# Editing a minibinder against a DinB-like protein

The surface that the binder covered, on a bacterial DinB-like domain-containing protein, had two characters. Helices supplied a cluster of histidines beside a tryptophan and several alanines, while neighbouring loops offered methionine, valine, proline and exposed backbone.

Target sequence: MTPESLVEELRASKEYFDRSSRCLQEEHSKFAPAEGMYTVAQQVAHAAQAVEWCVEGAFRPEGFDMDMEKAHAEVTRVTSLAEARAWMDRAYAKSMERIGSSTMEELQQRLPPGPVMGAVPRAAVVAAICEHTAHHRGALAVYSRLCGLKPPMPYMETEAG

Starting binder, 83 residues: GKKLLRIKRERYEAVKEQLKRKFPDVFEQFPEIRFKEVESDDPNVVVVEQEDIIDLLSLLSEKTADNISAQISLAMIYLDMFQ

Folding the sequences together gives this model.
Amino acid sequence: MTPESLVEELRASKEYFDRSSRCLQEEHSKFAPAEGMYTVAQQVAHAAQAVEWCVEGAFRPEGFDMDMEKAHAEVTRVTSLAEARAWMDRAYAKSMERIGSSTMEELQQRLPPGPVMGAVPRAAVVAAICEHTAHHRGALAVYSRLCGLKPPMPYMETEAG
Amino acid sequence: GKKLLRIKRERYEAVKEQLKRKFPDVFEQFPEIRFKEVESDDPNVVVVEQEDIIDLLSLLSEKTADNISAQISLAMIYLDMFQ
């Protein structure tokens, strides 16, 4: 495990997310399968916010921000898929930069005890990001099918046909 | 003042069941403290104090400190509890 290999895990996670969800367009931004569910834009925004939450929580002295009411309010204000995607792009760029600029000693340091991610190596935040992004990628694949779209398989480009 | 969290009843019950299934020994030892509810005027909404949720997560985190997968699960549950 190296900082470069962790950055590659983040890059692949983002690639899979983008490929699988790219069939969704701005016109789908406000679609939700049922009343009370996050919309397409909000699903992407929540995934983006979680990436930032993980990285900021793993590196800042205060730890993880436990104010989920604020977090929810920030997500529900998002109405544009393009804005949510821009947030996801920035969140991944920040995470890749922060991990890539760390030493393995820093990444192997254990986070303090706490209610979330307590006493695990800082590097474990990469696994948390990738898992959570994959979960919401799966949700967006279902959203896509409900919109009448065919989401591509995420792990490689499908050639012609 | 106290910070209160509002959670859909269906989501809260699902999270409660998932936590009990994943950490059965902890919930045998501490059966009631973890799922306190404050009075709610809507039967489809659960109201809890944020501090009670954080205390529960802290206990589960402490009891599973050597299990990275469990720690990630607790964080992801908390992140998604309010969807």
């Amino acid at each position: 495990m190296t900082p470069e290999s962790l950055v590659e895990e983040l890059r692949a996670s983002k690639e899979y997310f983008d490929r699988s969800s790219r069939c969704l367009q701005e016109e789908h931004s406000k679609f939700a399968p049922a009343e009370g569910m996050y919309t397409v834009a909000q699903q992407v925004a929540h995934a983006a916010q979680a990436v930032e939450w993980c990285v900021e929580g793993a590196f800042r002295p205060e730890g993880f921000d436990m104010d989920m009411e604020k977090a929810h309010a920030e997500v529900t204000r998002v109405t544009s898929l393009a804005e949510a995607r821009a947030w996801m792009d920035r969140a991944y760029a920040k995470s890749m930069e922060r991990i890539g600029s760390s030493t393995m000693e820093e990444l192997q340091q254990r986070l303090p005890p706490g209610p979330v991610m307590g006493a695990v190596p800082r590097a474990a935040v990469v696994a948390a990001i990738c898992e959570h992004t994959a979960h919401h990628r799966g949700a967006l694949a279902v959203y896509s099918r409900l919109c009448g779209l065919k989401p591509p398989m995420p792990y490689m480009e499908t050639e012609a046909g | 003042g106290k910070k209160l969290l509002r959670i859909k009843r269906e989501r809260y019950e699902a999270v409660k069941e998932q936590l009990k299934r994943k950490f059965p020994d902890v919930f045998e030892q501490f059966p009631e403290i973890r799922f306190k509810e404050v009075e709610s005027d809507d039967p489809n909404v659960v109201v809890v104090e944020q501090e009670d949720i954080i205390d529960l997560l802290s206990l589960l985190s402490e009891k599973t400190a050597d299990n990275i997968s469990a720690q990630i699960s607790l964080a992801m549950i908390y992140l998604d509890m309010f969807q």

The binder laid its fourth helix across this surface, with its third helix alongside. Every structure and binding outcome here came from computation, not measurement. Each mutant was built from the best design so far, the incumbent, and compared with it. All edits were to the binder.

## Q83->G

Q83->G versus the incumbent: the predicted advantage went to the incumbent. The binder's terminal glutamine had rested against target Y38 and H46 and hydrogen-bonded to the histidine. Glycine only grazed Y38, suggesting that the missing polar side chain had been useful.

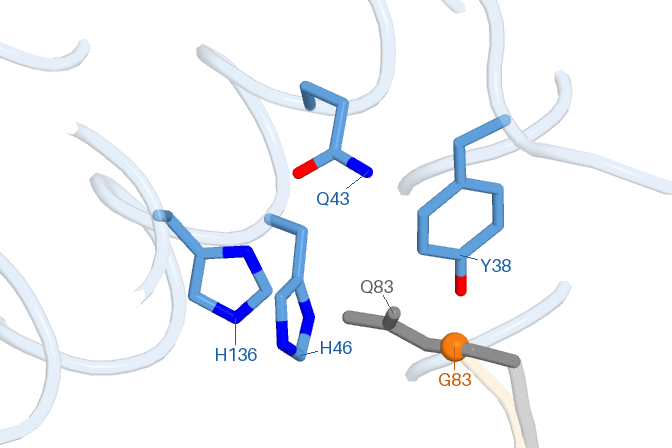
Q83->G near target Y38, Q43, H46 and H136, with the old side chain gray, the new one orange and target residues blue. These views use one predicted model apiece and draw its polar contacts as dashes; the text follows the consensus of the predictions, so the two can differ.

## F27->K

The binder was altered by F27->K, and its predicted grip loosened sharply. F27, in the second helix, had no lasting contact with the target, yet the mutant could not be placed reliably. Perhaps a charge replacing an aromatic ring disturbed the binder's own fold.

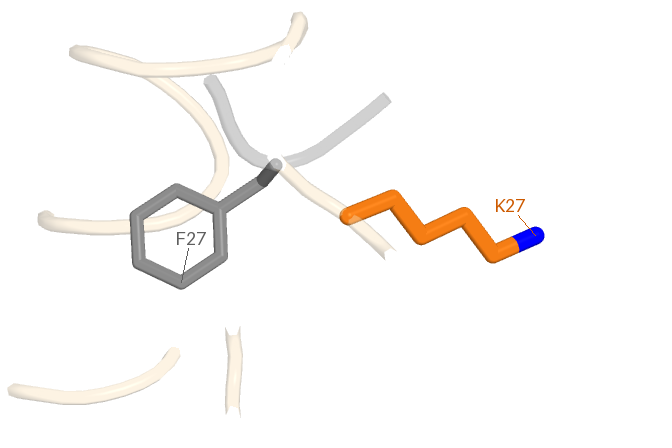
F27->K, with no target residue near enough to draw.

## Y78->V + F82->H

When Y78->V + F82->H was made, predicted binding fell steeply. Binder Y78, in the fourth helix, had touched target M66, M68 and V116 and hydrogen-bonded to the M66 backbone. Binder F82, in the tail, had also leaned on M68. No dependable pose remained. A smaller residue and a more polar one plausibly covered this greasy patch poorly, though their effects could not be separated.

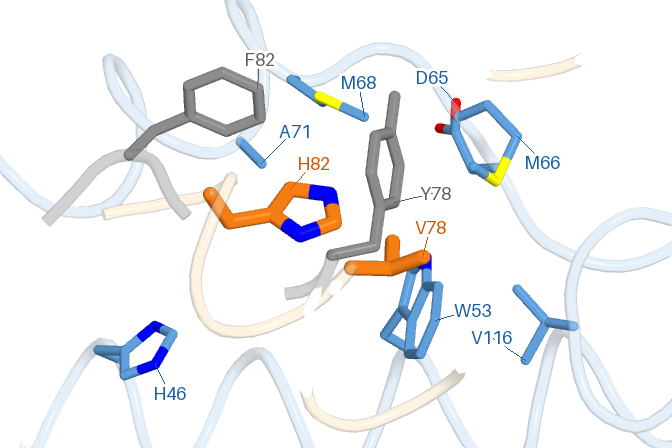
Y78->V + F82->H, with target residues including W53, M66, M68 and V116.

## I54->W + Y78->L

The I54->W + Y78->L pair greatly reduced predicted affinity. Binder I54, in the third helix, had sat against target M66 and P115. Tryptophan may have crowded that spot, or leucine may have been a poor stand-in for the tyrosine ring. With the pose uncertain, neither explanation could be checked.

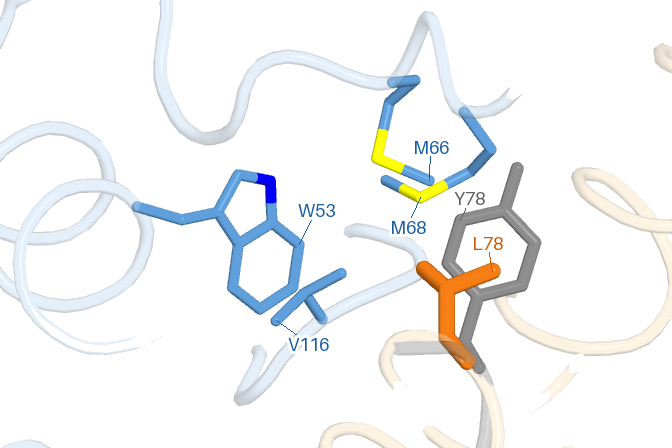
The Y78->L edit beside target W53, M66, M68 and V116.

## F30->E + D52->T

For F30->E + D52->T, the prediction was a looser binder than the incumbent. Neither the loop position nor the third-helix position engaged the target steadily, before or after. Elsewhere, binder I72 lost contact with target M117, and binder A75 with target W53 and V116, so any effect was presumably indirect.

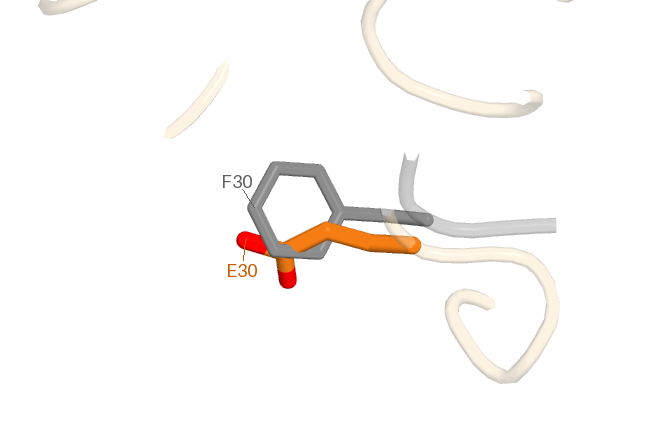
The F30->E edit, with no target residue within drawing range.

## S61->T

S61->T versus the incumbent was a predicted tie, and the serine stayed. At this third-helix position, threonine kept a hydroxyl, the hydrogen bond to the target's G114 backbone and the contact with its P115. Notice that binder I72 and A75 lost the same contacts as in the previous mutant, so those losses alone probably did not explain that result.

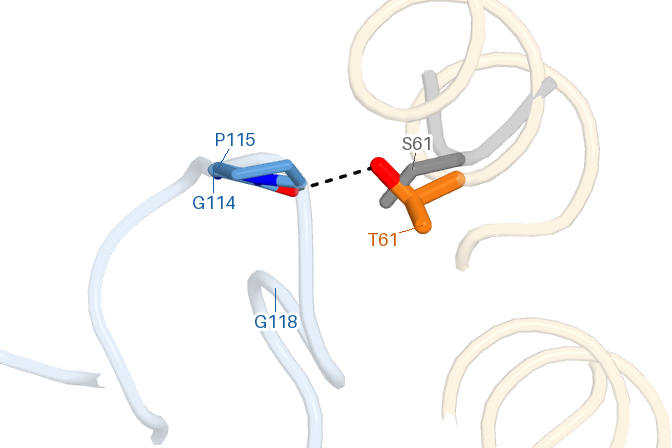
S61->T beside target G114, P115 and G118.

## E51->K

With E51->K, the binder's modelled grip loosened. Neither side chain made steady contact with the target from this place in the third helix. Binder A75 and Y78 slipped away from target V116, but the contacts offered no clear account of the charge reversal's cost.

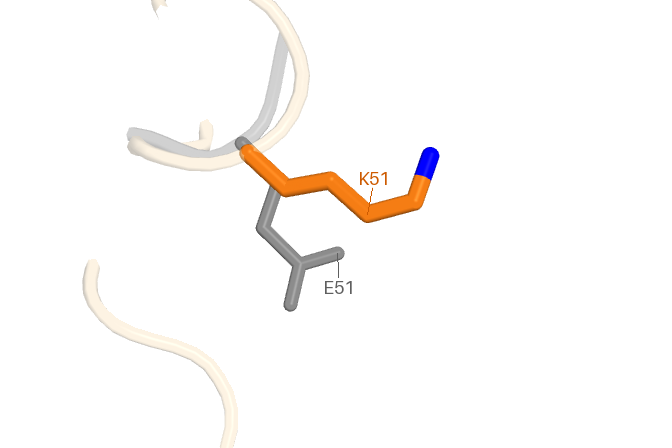
E51->K, too far from the target for any of its residues to be drawn.

## L57->F + A75->L

When L57->F + A75->L was made, predicted binding went up, and this mutant became the incumbent. In the third helix, F57 met target P115 as leucine had. In the fourth, L75 kept alanine's partners, target W53, V116 and M117, and plausibly filled that hydrophobic hollow better.

Binder L5, Q50 and I53 also gained contact with target M68, while binder Y78 lost its hydrogen bond to the target's M66 backbone. Neither edit was tested alone, so the credit belonged to the pair.

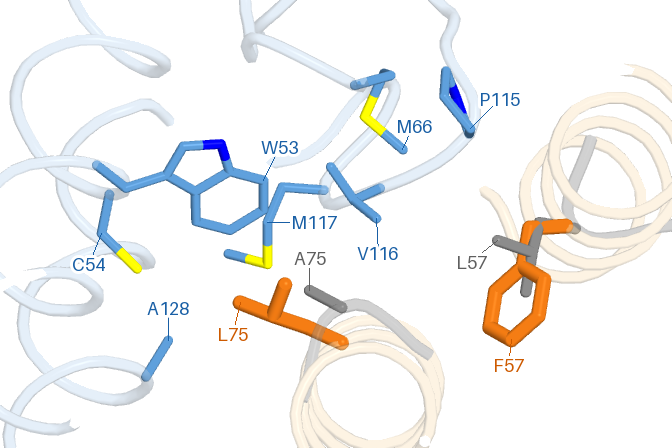
L57->F + A75->L, with target residues including W53, P115, V116 and M117.

## I68->S + I72->P

The I68->S + I72->P pair cut predicted affinity severely, leaving no trustworthy pose. Both isoleucines lay in the fourth helix, I68 against target V120 and P121, and I72 against target M117 and A127. Serine offers little nonpolar surface and proline tends to break helices, so either could have been responsible.

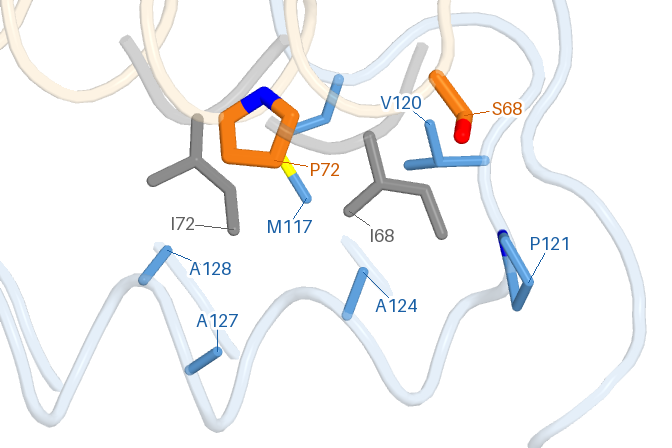
I68->S + I72->P facing target M117, V120, P121, A124, A127 and A128.

## K8->R

For K8->R, the prediction was a tighter binder, and it took over as the incumbent. In the first strand, lysine had touched target G36 and hydrogen-bonded to its backbone; arginine kept only the touch. Elsewhere, hydrogen bonds rearranged, with new ones from binder Q50 to the target's E69 backbone, the binder's L79 backbone to target H46, and binder D80 to target H132. The benefit may have come from a shift in seating.

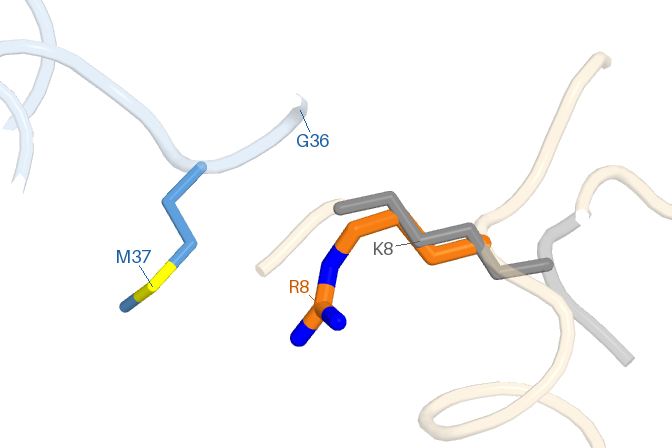
K8->R next to target G36 and M37.

## D66->M + N67->S

D66->M + N67->S versus the incumbent: the predicted advantage lay heavily with the incumbent. In the loop before the fourth helix, binder D66 had formed a salt bridge with target R110 and a backbone-to-backbone hydrogen bond with target G118. Methionine made neither, lying instead against target R110 and A119. Binder position 67 only brushed target V120 either way. The two edits may have reshaped the loop.

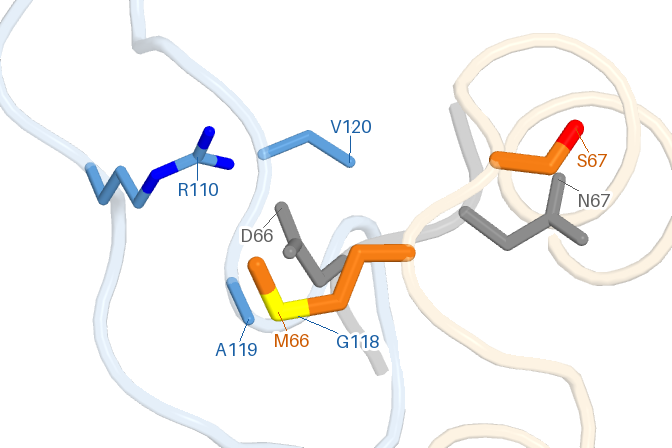
D66->M + N67->S near target R110, G118, A119 and V120.

## F82->Q

The binder was altered by F82->Q, and its predicted hold weakened. The phenylalanine had nestled against target M68 and H72. Glutamine still reached M68, and its backbone hydrogen-bonded to H72, but a polar amide apparently could not replace the ring's broad nonpolar face.

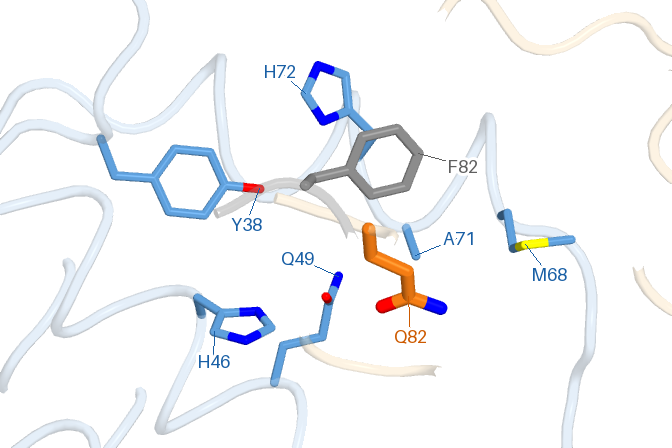
F82->Q among target residues including Y38, H46, M68 and H72.

## D66->G

When D66->G was made, predicted binding rose, giving a new incumbent. Glycine gave up the salt bridge to target R110 but kept the backbone hydrogen bond to target G118, and binder I72 gained contact with target A127. The salt bridge therefore looked dispensable. Glycine may have eased the turn while preserving a backbone bond that the methionine-containing mutant had lost.

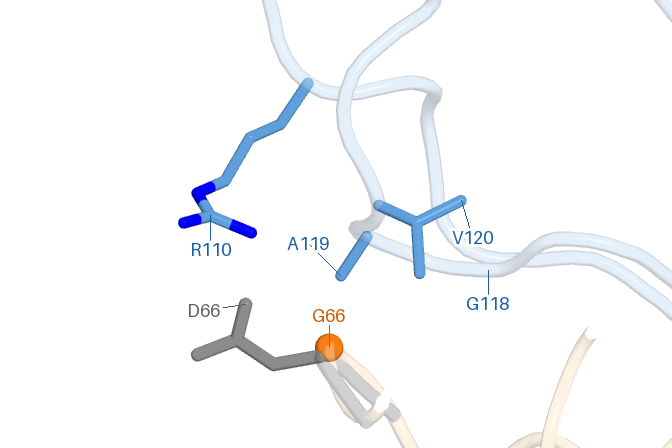
D66->G near target R110, G118, A119 and V120.

## R6->K + Y78->A

The R6->K + Y78->A pair strongly reduced predicted affinity. Binder position 6, in the first strand, stayed clear of the target. Binder Y78 had spanned target W53, M66, M68 and V116, whereas alanine scarcely reached V116. Binder K3 also lost its salt bridge to target E69. The missing ring was the likelier cause, although it was not tested alone.

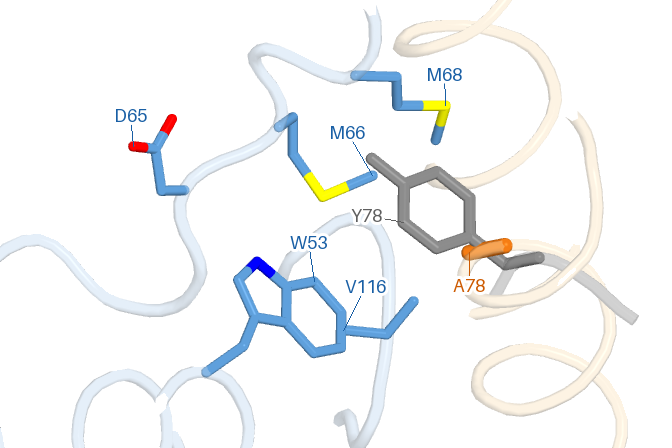
The Y78->A edit facing target W53, D65, M66, M68 and V116.

## F82->P

For F82->P, the prediction was a much looser binder. Proline abandoned target M68 and hardly met target H72, while nearby binder D80 lost its hydrogen bonds to target H46 and H132. Besides removing the aromatic ring, proline may have bent the tail away from the histidines.

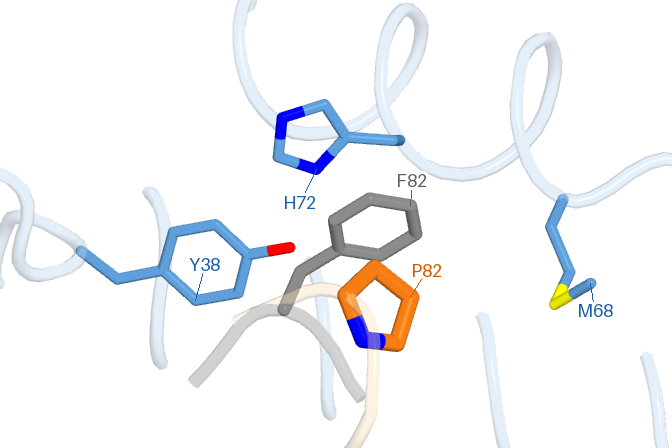
F82->P near target Y38, M68 and H72.

## P24->S + F82->P

P24->S + F82->P versus the incumbent: the predicted advantage again went to the incumbent, though by less than with F82->P alone. Binder position 24, in the second helix, had no steady target partner. Binder P82 now rested against target H72 but still missed M68, and binder D80 kept its hydrogen bonds. The contacts did not reveal how the distant serine might have softened the loss.

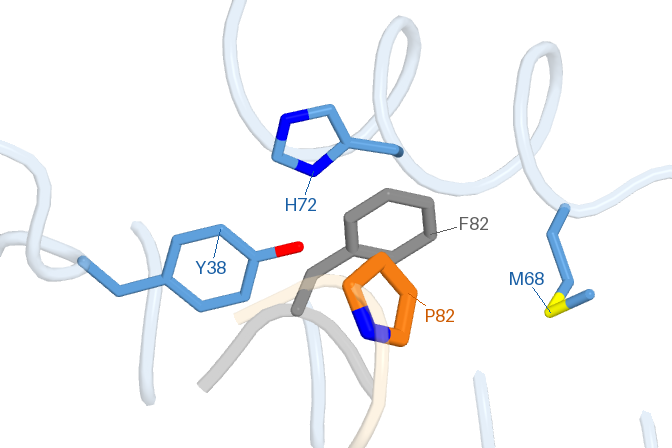
The F82->P edit of this pair, beside target Y38, M68 and H72.

## The final design and what the target favored

The best design carried K8->R + L57->F + D66->G + A75->L. It was predicted to bind far better than the start, with a confidently modelled interface.

Final sequence: GKKLLRIRRERYEAVKEQLKRKFPDVFEQFPEIRFKEVESDDPNVVVVEQEDIIDLFSLLSEKTAGNISAQISLLMIYLDMFQ

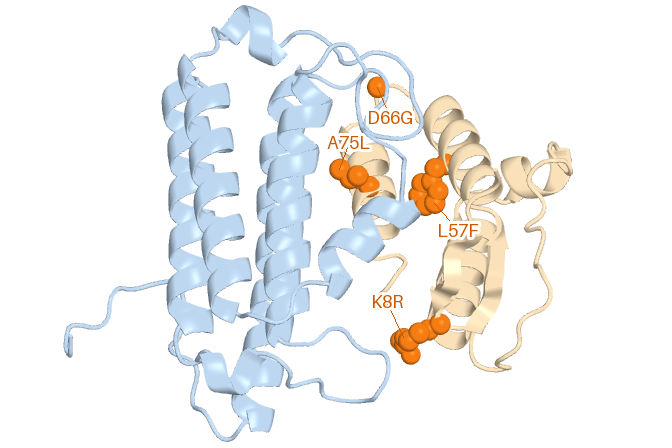
The final complex, with the target pale blue, the binder pale orange and side chains differing from the start as orange spheres.

The predictions favored a hydrophobic face on the binder's fourth helix: I68 against target V120 and P121, I72 against target M117, A127 and A128, L75 against target W53, V116 and M117, and L79 against target A50, W53 and H132. They also favored aromatic rings at binder positions 78 and 82, covering target M68, although Y78 was only ever changed alongside another residue.

Around that core, the favored design placed polar groups, with binder D80 hydrogen-bonding to target H46, H132 and H136, and binder Q83 reaching target Q43. Binder K3 paired with target D67 and E69, and binder Q50 bonded to that loop's backbone. Serine or threonine served at binder position 61, and glycine suited position 66, both meeting target backbone. Arginine was preferred to lysine at position 8, although it had no steady target contact in the final model.

The predictions argued against shrinking the hydrophobic anchors, removing the terminal side chain, or putting proline in the fourth helix or at position 82. They also gave no license to edit freely away from the interface, since lysine at binder position 27 or 51 weakened predicted binding from sites that had no steady contact with the target.